# Antibody substitutions against a Caulobacter mirabilis CdiI protein

The target was the CdiI immunity protein domain-containing protein from Caulobacter mirabilis.

Target sequence: MEAFVELPGLLATFRQEVVAAGPGWGATIDALLKDWSRTRVETAIAEVDALLAAGLSEHDLGKRLWALGAEAFPDRTPVATLHDLRSHLAARL

Starting Fv, with VH and VL each numbered sequentially: VH: EVQLVESGAEVKKPGSSVKVSCKASGGNINKLDISWVRQAPGQGLEWMGGINPKFGYTNYAQKFQGRVTITADRSTSTVYMELSGLRSEDTAVYYCARLRHEVLGQYLDLWGRGTLVTVSS VL: QSVLTQPPSASGTPGQRVTISCSGSSSNIGRLYVYWYQQLPGTAPKLLIYRNNERPSGVPDRFSGSKSGTSASLAISGLRSEDEADYYCATFDLSLVAIVFGGGTKLTVL

Co-folded model of the target and the binder:
């Protein structure tokens, strides 16, 4: 199985200081994605989709995201957080 | 200044289990992500796994999957590492260390002094 | 076999510059930051270099790091006897989903 390549860097934005920041998490993601190539965005979408398709419980998904770099979640579930991330990625295409 | 302190040295028989504790002085370990790293005598460092005590999330190195269990008791502010099915090659110094996540990596910026676990027949 | 490869030993004389290599792969050093740990005899490891080339507070500027492709290097300039220690590179591996260490390099100051 291929390792996650792009997702860990995006999961690092799931930190308390980023979640609580004035512009919010969504604006932070958009700023991070500003210079991403189409290929990087498509890779990240595929990685998010693979996690969503794995059938993990909310707890097991949270555990997986933490292992990959997430430290905090927005005021939402891990599944909802991944859907929000996917939406930001898709908007860049 | 936060310091991590492991429980004292232990001598164990093959086939038994060991449970090592890690506490923070000058801080609250419940607010820290913690990894465990071991080092056999004369050997290198080996990452075993880690825990986020707030959510109870764990991640284990494949080599130790099934033998290691890392837990947190939030009421006593203590992280534990339990290694089962001990063999002589498990003789090592066991460290707890603070795990930091960042955009392009994970690292250990604060280490305990370590505790020796000796497995002998 | 360590996931990251380091020479088992290195040596130099006081005042010299010495380098220690670390070789990885595209699943780790090729995509992620490299970290270096120093372990003085009889002590716990200590973070020496993070984010490839940054020094934590208290680490002298004669320690430096670099990264190219899937390899990294620790350089110690103005070598001193107190630099005699074991040095480990480390990184996160995306395939293993784990922190991985090099096998360590024993540095001797002659």
């Amino acid at each position: 199985m291929e390792a996650f390549v792009e997702l860990p860097g995006l999961l690092a934005t799931f930190r308390q200081e980023v979640v609580a920041a004035g512009p919010g998490w969504g604006a932070t993601i958009d700023a991070l994605l500003k210079d991403w190539s189409r290929t990087r965005v498509e890779t990240a979408i595929a990685e998010v989709d693979a996690l969503l398709a794995a059938g993990l419980s909310e707890h097991d998904l949270g555990k997986r995201l933490w292992a990959l770099g997430a430290e905090a979640f927005p005021d939402r579930t891990p599944v909802a957080t991944l859907h929000d991330l996917r939406s930001h990625l898709a908007a860049r295409l | 200044e936060v310091q991590l302190v492991e429980s004292g040295a232990e001598v164990k028989k093959p086939g038994s289990s060991v449970k090592v504790s890690c506490k923070a002085s000058g801080g609250n370990i419940n607010k820290l992500d913690i990894s465990w790293v071991r080092q056999a005598p004369g050997q290198g460092l080996e990452w075993m796994g880690g825990i986020n005590p707030k959510f109870g999330y764990t991640n284990y190195a494949q080599k130790f999957q099934g033998r290691v269990t890392i837990t947190a008791d939030r009421s006593t502010s203590t992280v534990y590492m339990e290694l089962s099915g001990l063999r002589s090659e498990d003789t090592a110094v066991y460290y707890c260390a603070r795990l930091r996540h960042e955009v392009l990596g994970q690292y250990l910026d604060l280490w305990g002094r370590g505790t020796l676990v000796t497995v002998s027949s | 076999q360590s996931v990251l490869t380091q020479p088992p030993s290195a040596s130099g004389t006081p005042g010299q510059r010495v380098t220690i290599s670390c070789s990885g792969s595209s699943s780790n050093i090729g995509r992620l930051y490299v970290y270096w740990y120093q372990q003085l005899p009889g002590t716990a490891p200590k973070l020496l270099i993070y984010r490839n080339n940054e020094r934590p507070s208290g680490v002298p500027d004669r320690f430096s790091g670099s990264k190219s492709g899937t390899s990294a290097s620790l350089a110690i300039s103005g070598l001193r006897s107190e630099d005699e220690a074991d040095y480990y590179c480390a990184t996160f591996d995306l395939s293993l989903v784990a922190i991985v260490f090099g096998g360590g390099t024993k540095l001797t100051v002659l």

All structures and binding effects described here came from computation, and none was measured.

## VH I51→L + Y57→I

In the presence of VH I51→L + Y57→I, predicted binding appeared greatly diminished. VH Y57, in CDR-H2, had lain against target H59, G62, K63 and W66, while VH I51 only grazed W66. The variant could not be placed reliably on the target. Isoleucine probably covered that helical surface less well than a flat ring, though the two substitutions were not separated.

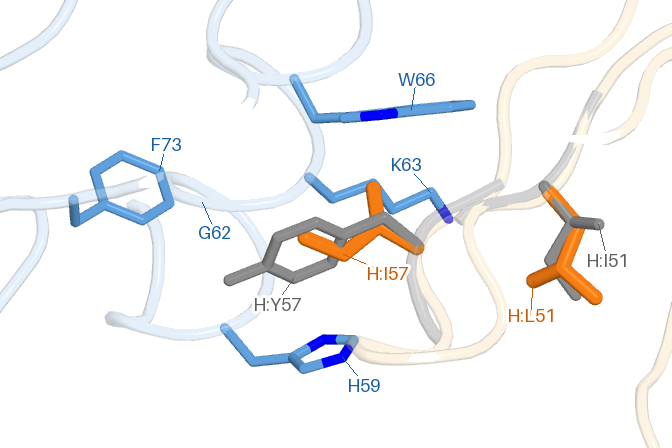
VH Y57→I + I51→L laid onto the earlier pose, with old side chains gray, new ones orange, and target H59, G62, K63 and W66 blue. These views use one predicted model apiece and draw its polar contacts as dashes; the text counts only contacts that most of the models share.

## VH I51→V + L99→W + Q106→H + VL V97→T

Under VH I51→V + L99→W + Q106→H + VL V97→T, modelled binding was far worse than for the starting design, and no dependable pose emerged. VH L99 had rested on target W66, and VL V97 on target A67 and L68; the other two positions made only glancing contact. Crowding by the tryptophan, or a hydroxyl in a nonpolar patch, may have contributed.

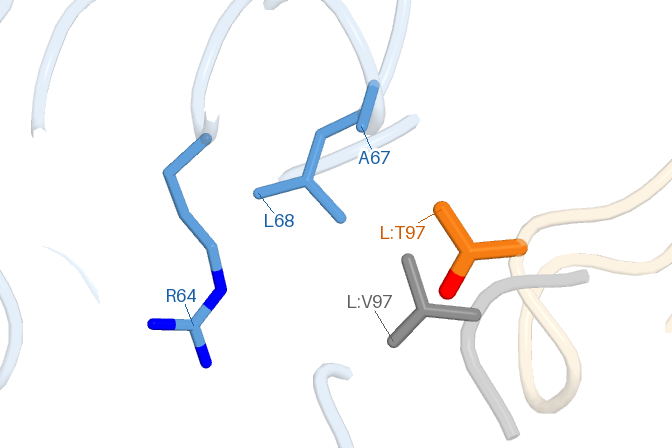
VL V97→T beside target R64, A67 and L68.

## VH N52→W + VL R31→F

For binding to the target, VH N52→W + VL R31→F was predicted to be highly detrimental. VH N52 had sat against target W66, and VL R31 had just reached target V5. The new binding geometry was uncertain, but a tryptophan may have been too large for the asparagine's place.

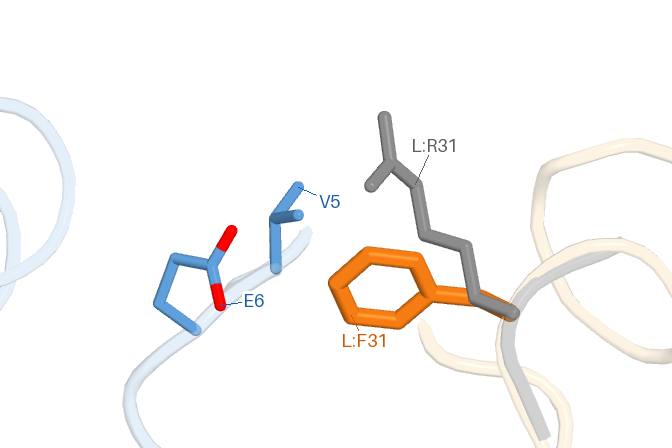
VL R31→F laid onto the earlier pose, near target V5 and E6.

## VH G50→L + I51→V + VL L94→I + V97→T

The binder bearing VH G50→L + I51→V + VL L94→I + V97→T fell far short of the starting design in the predictions. Both VH positions had skirted target W66, while VL L94 met target P8 and VL V97 met A67 and L68. No convincing complex was found. Adding a side chain at the glycine could have crowded the site, although any of the four might have mattered.

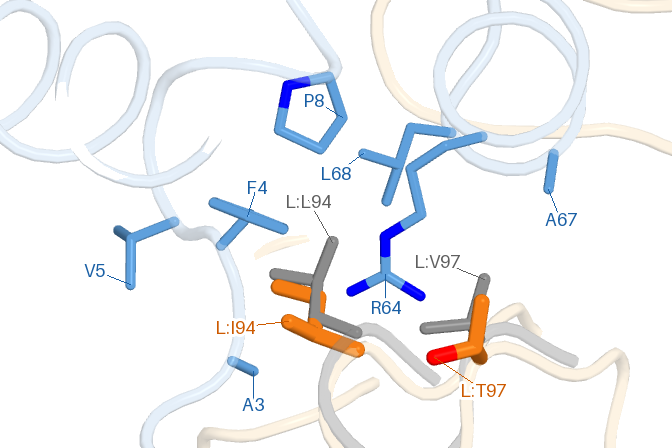
VL L94→I + V97→T superposed on the earlier pose, with target P8, A67 and L68.

## VH N52→W + Y57→N + N59→W + H101→Y

Relative to the starting design, VH N52→W + Y57→N + N59→W + H101→Y made the predicted interaction much weaker. All four original residues had touched target W66, and the VH H101 side chain had also hydrogen-bonded to the backbone of target G69. Rebuilding so much around one tryptophan plausibly spoiled the fit, and the pose was left unresolved.

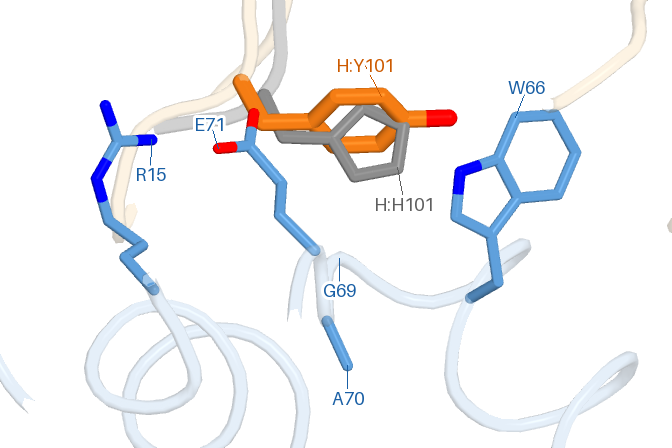
VH H101→Y on the earlier pose, among target R15, W66, G69 and E71.

## VH N52→I + H101→R

With VH N52→I + H101→R present, computed binding appeared sharply diminished. Arginine might have seemed suited to target E71, which VH H101 had contacted, but it replaced a compact ring that also lay against target W66 and G69. VH N52→I altered a second W66 contact. Without a trustworthy pose, the cause stayed open.

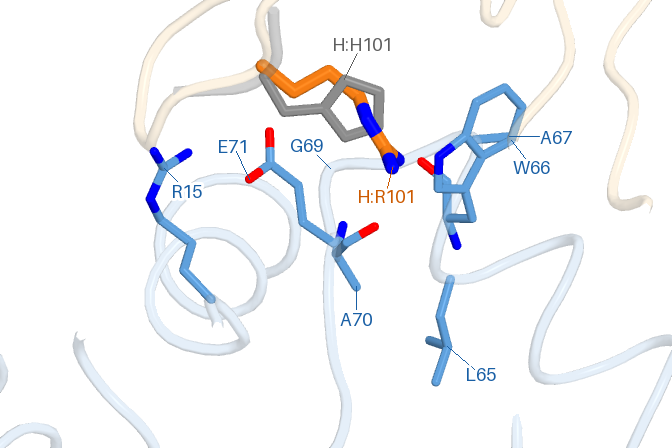
VH H101→R overlaid on the earlier pose, near target R15, W66 and E71.

## VH G50→F + H101→K

Under VH G50→F + H101→K, predicted binding was far worse, with no well-defined pose. One substitution put a large ring at a glycine on the edge of target W66; the other removed the histidine that bonded to target G69. This variant alone could not apportion the loss.

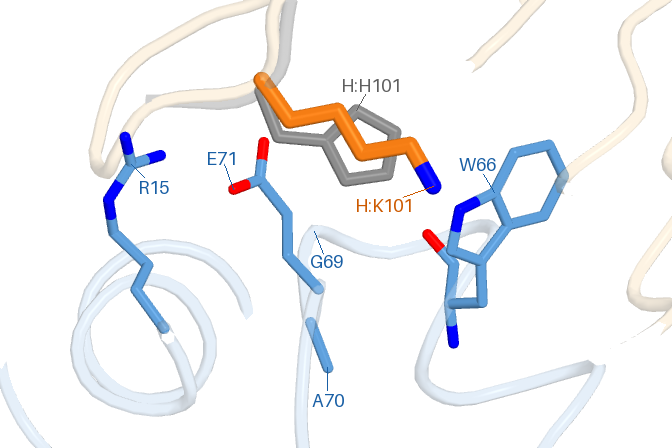
VH H101→K laid onto the earlier pose, with target W66, G69, A70 and E71.

## VH I51→V + Y57→L

For modelled binding, VH I51→V + Y57→L was detrimental, though less severely than the preceding variants. Leucine kept some hydrophobic bulk where VH Y57 had spanned target H59, G62, K63 and W66, but perhaps lacked the necessary breadth. Its placement was uncertain, and the starting Fv remained the best design so far.

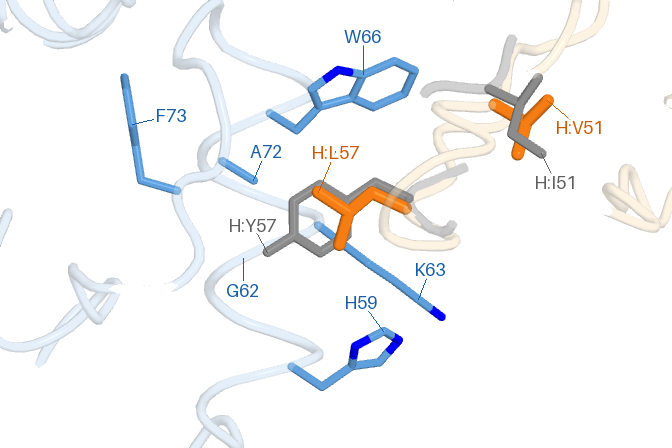
VH Y57→L + I51→V beside target H59, G62, K63 and W66.

## VH V103→D + VL S95→I

The binder bearing VH V103→D + VL S95→I outperformed the starting design in predicted binding, and both substitutions were carried forward. VH V103 had leaned on target A12, whereas the aspartate only brushed P8, G9, A12 and R15. VL position 95 grazed target A3 before and after. A negative charge near target R15 may have helped, but such light contacts did not really explain the gain.

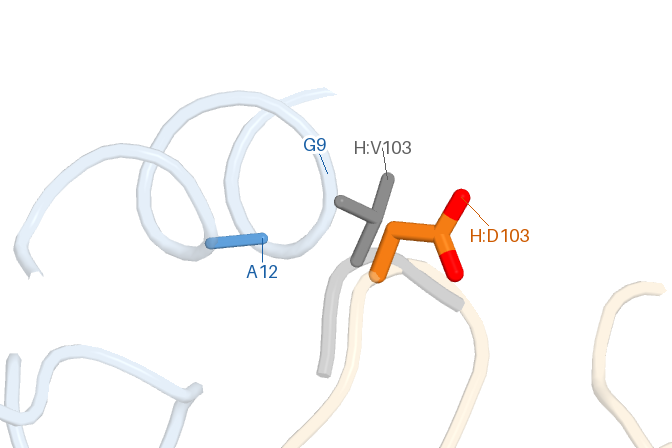
VH V103→D near target G9 and A12.

## VH G56→S + L99→I + Q106→Y

Relative to the best design so far, VH G56→S + L99→I + Q106→Y made the computed interaction much weaker. VH position 56 still skimmed target H59, and the isoleucine still met target W66. VH Y106 kept the hydrogen bond that glutamine by then made to the backbone of target A67, and added one to G69. However, VH H101 lost its packing against G69. The tyrosine may have competed for that spot, though the contacts hardly accounted for so large a loss.

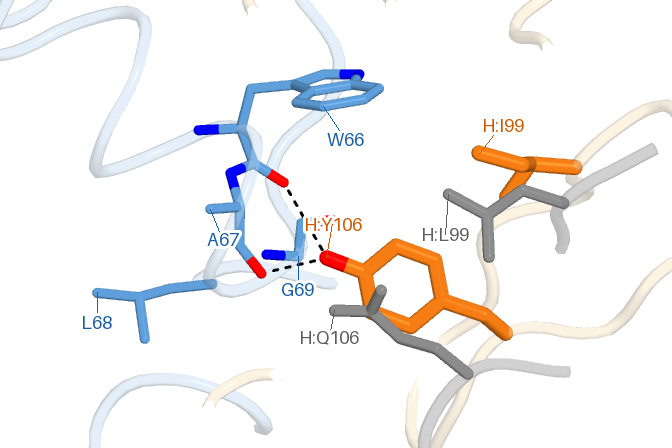
VH Q106→Y + L99→I with target W66, A67, L68 and G69.

## VH Y57→S + VL F92→L + L94→N

In the presence of VH Y57→S + VL F92→L + L94→N, predicted binding appeared greatly reduced, and the Fv had no reliable placement. VL F92 had only grazed target A67, and VL L94 had rested on target P8. VH Y57 had covered much more, by now including target F73, so shortening it to serine was a plausible cause.

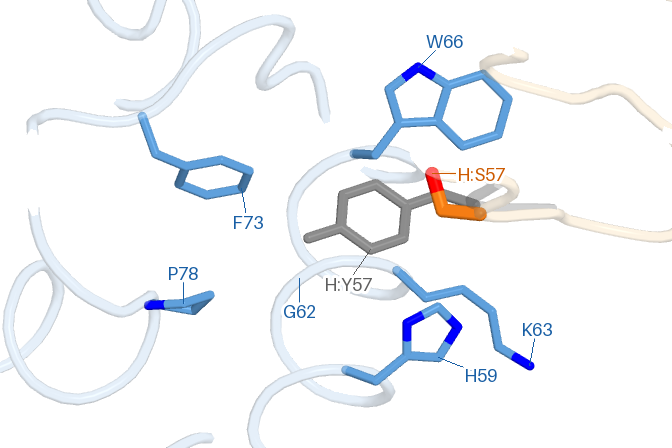
VH Y57→S on the earlier pose, facing target H59, G62, K63, W66 and F73.

## VH H101→K + VL F92→W + L94→N

Under VH H101→K + VL F92→W + L94→N, modelled binding was better, and all three were kept. VH K101 gave up the histidine's contacts with target G69 and E71, but stayed against W66 and hydrogen-bonded to the backbones of W66 and A70. Lysine suits such a site, offering a hydrocarbon stem to the ring and an amine to carbonyls at the helix end. VL W92 still only brushed target A67, VL N94 retained the contact with target P8, and VH Q106 lost its bond to A67.

No single substitution could be credited. Both VH H101→K and VL L94→N had appeared in losing variants, which suggested that their companions or the background had been responsible there.

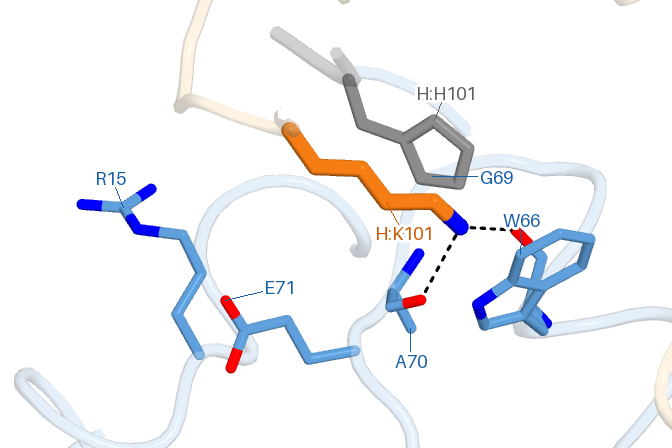
VH H101→K among target W66, G69, A70 and E71.

## VH Y57→M + VL V97→I

For binding to the target, VH Y57→M + VL V97→I was computed to be strongly detrimental. Flexible methionine replaced the ring spanning target H59, G62, K63, W66 and now A72, while isoleucine added bulk against target A67 and L68. Either could have disturbed the fit, and no credible pose was available to distinguish them.

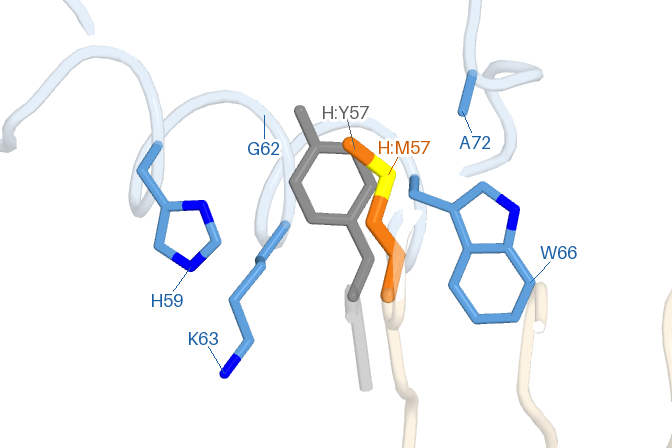
VH Y57→M beside target H59, G62, K63, W66 and A72.

## VH N59→R + L99→K

The binder bearing VH N59→R + L99→K badly underperformed the best design so far in the predictions, and its pose shifted. Both positions left target W66: VH R59 moved to target G69 and A70, while VH K99 formed a salt bridge with target E71 but lay near the like-charged R15. VH D33, F55 and Y57 lost packing against target W66, P74 and H59, respectively. The new polar contacts apparently did not repay those losses.

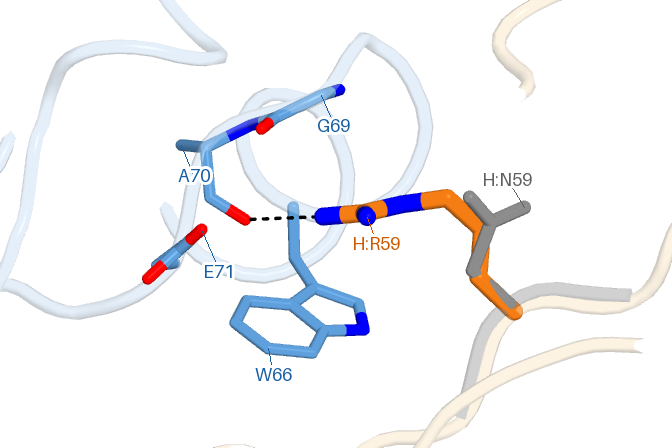
VH N59→R with target W66, G69, A70 and E71, the old binder laid onto the new pose.

## VH N52→F + K101→R + VL V97→P

Relative to the best design so far, VH N52→F + K101→R + VL V97→P made the predicted interaction far weaker. VH F52 reached target A72 as well as W66, but VH R101 lost lysine's bond to target A70, and VL P97 largely withdrew from target A67 and L68. Those losses may have outweighed the added packing.

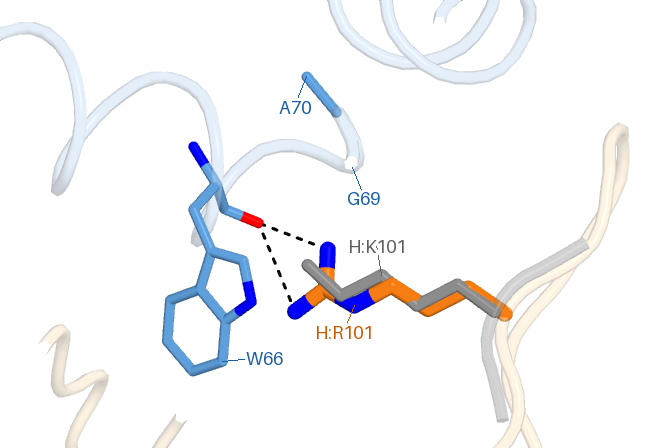
VH K101→R near target W66, G69 and A70.

## VH F55→R + G56→S + E102→I + VL I99→L

In the presence of VH F55→R + G56→S + E102→I + VL I99→L, predicted binding appeared enhanced, and the set was retained. VH F55 had lain along target A72, F73 and P74; arginine kept the A72 contact and hydrogen-bonded to the F73 backbone. VH K54 gained contact with target P74, and VH K101 traded its bond to target A70 for packing against A70 and E71. The other substituted positions made little or no contact. A hydrogen-bond donor may suit this target loop, but the arginine was not tested alone.

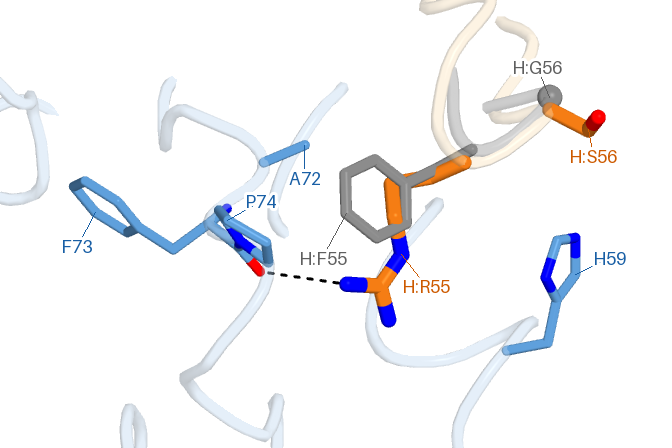
VH F55→R + G56→S with target H59, A72, F73 and P74.

## The final design and what the predictions favor

This last variant was the best overall, with a confidently modelled interface and far better predicted binding than the start. It carried VH F55→R + G56→S + H101→K + E102→I + V103→D and VL F92→W + L94→N + S95→I + I99→L.

Final sequence: VH: EVQLVESGAEVKKPGSSVKVSCKASGGNINKLDISWVRQAPGQGLEWMGGINPKRSYTNYAQKFQGRVTITADRSTSTVYMELSGLRSEDTAVYYCARLRKIDLGQYLDLWGRGTLVTVSS VL: QSVLTQPPSASGTPGQRVTISCSGSSSNIGRLYVYWYQQLPGTAPKLLIYRNNERPSGVPDRFSGSKSGTSASLAISGLRSEDEADYYCATWDNILVALVFGGGTKLTVL

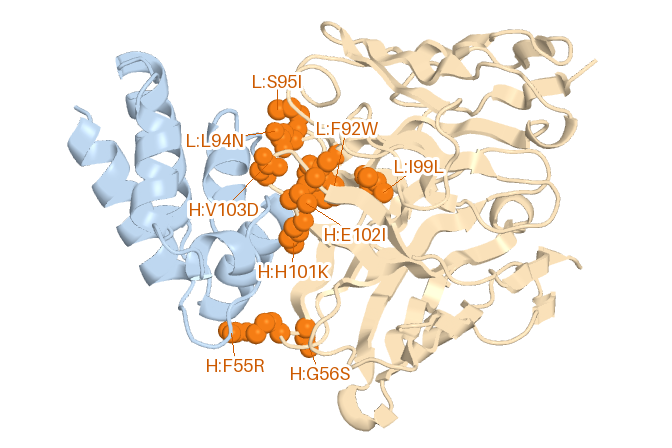
The final complex, with the target pale blue, the binder pale orange, and side chains that differ from the start as orange spheres.

The predictions favor a binder that encloses target W66 with small polar residues at VH D33, N52 and N59, a broad aromatic at VH Y57, and a lysine at VH 101 that reaches the target backbone. Around that core, the favored design has a long hydrogen-bond donor at VH 55 for the target's A72–P74 loop and a compact hydrophobe at VL 97 for target A67 and L68. VL R31, N94 and I95 hold the target's N-terminal stretch, with the arginine forming a salt bridge to target E6.

The predictions argue against replacing VH Y57 or VL V97, adding bulk at VH 50, 52 or 59, disturbing VH I51 or L99, and placing positive charges at VH 59 and 99. Because every substitution was tried in combination, these position-by-position preferences remain inferences.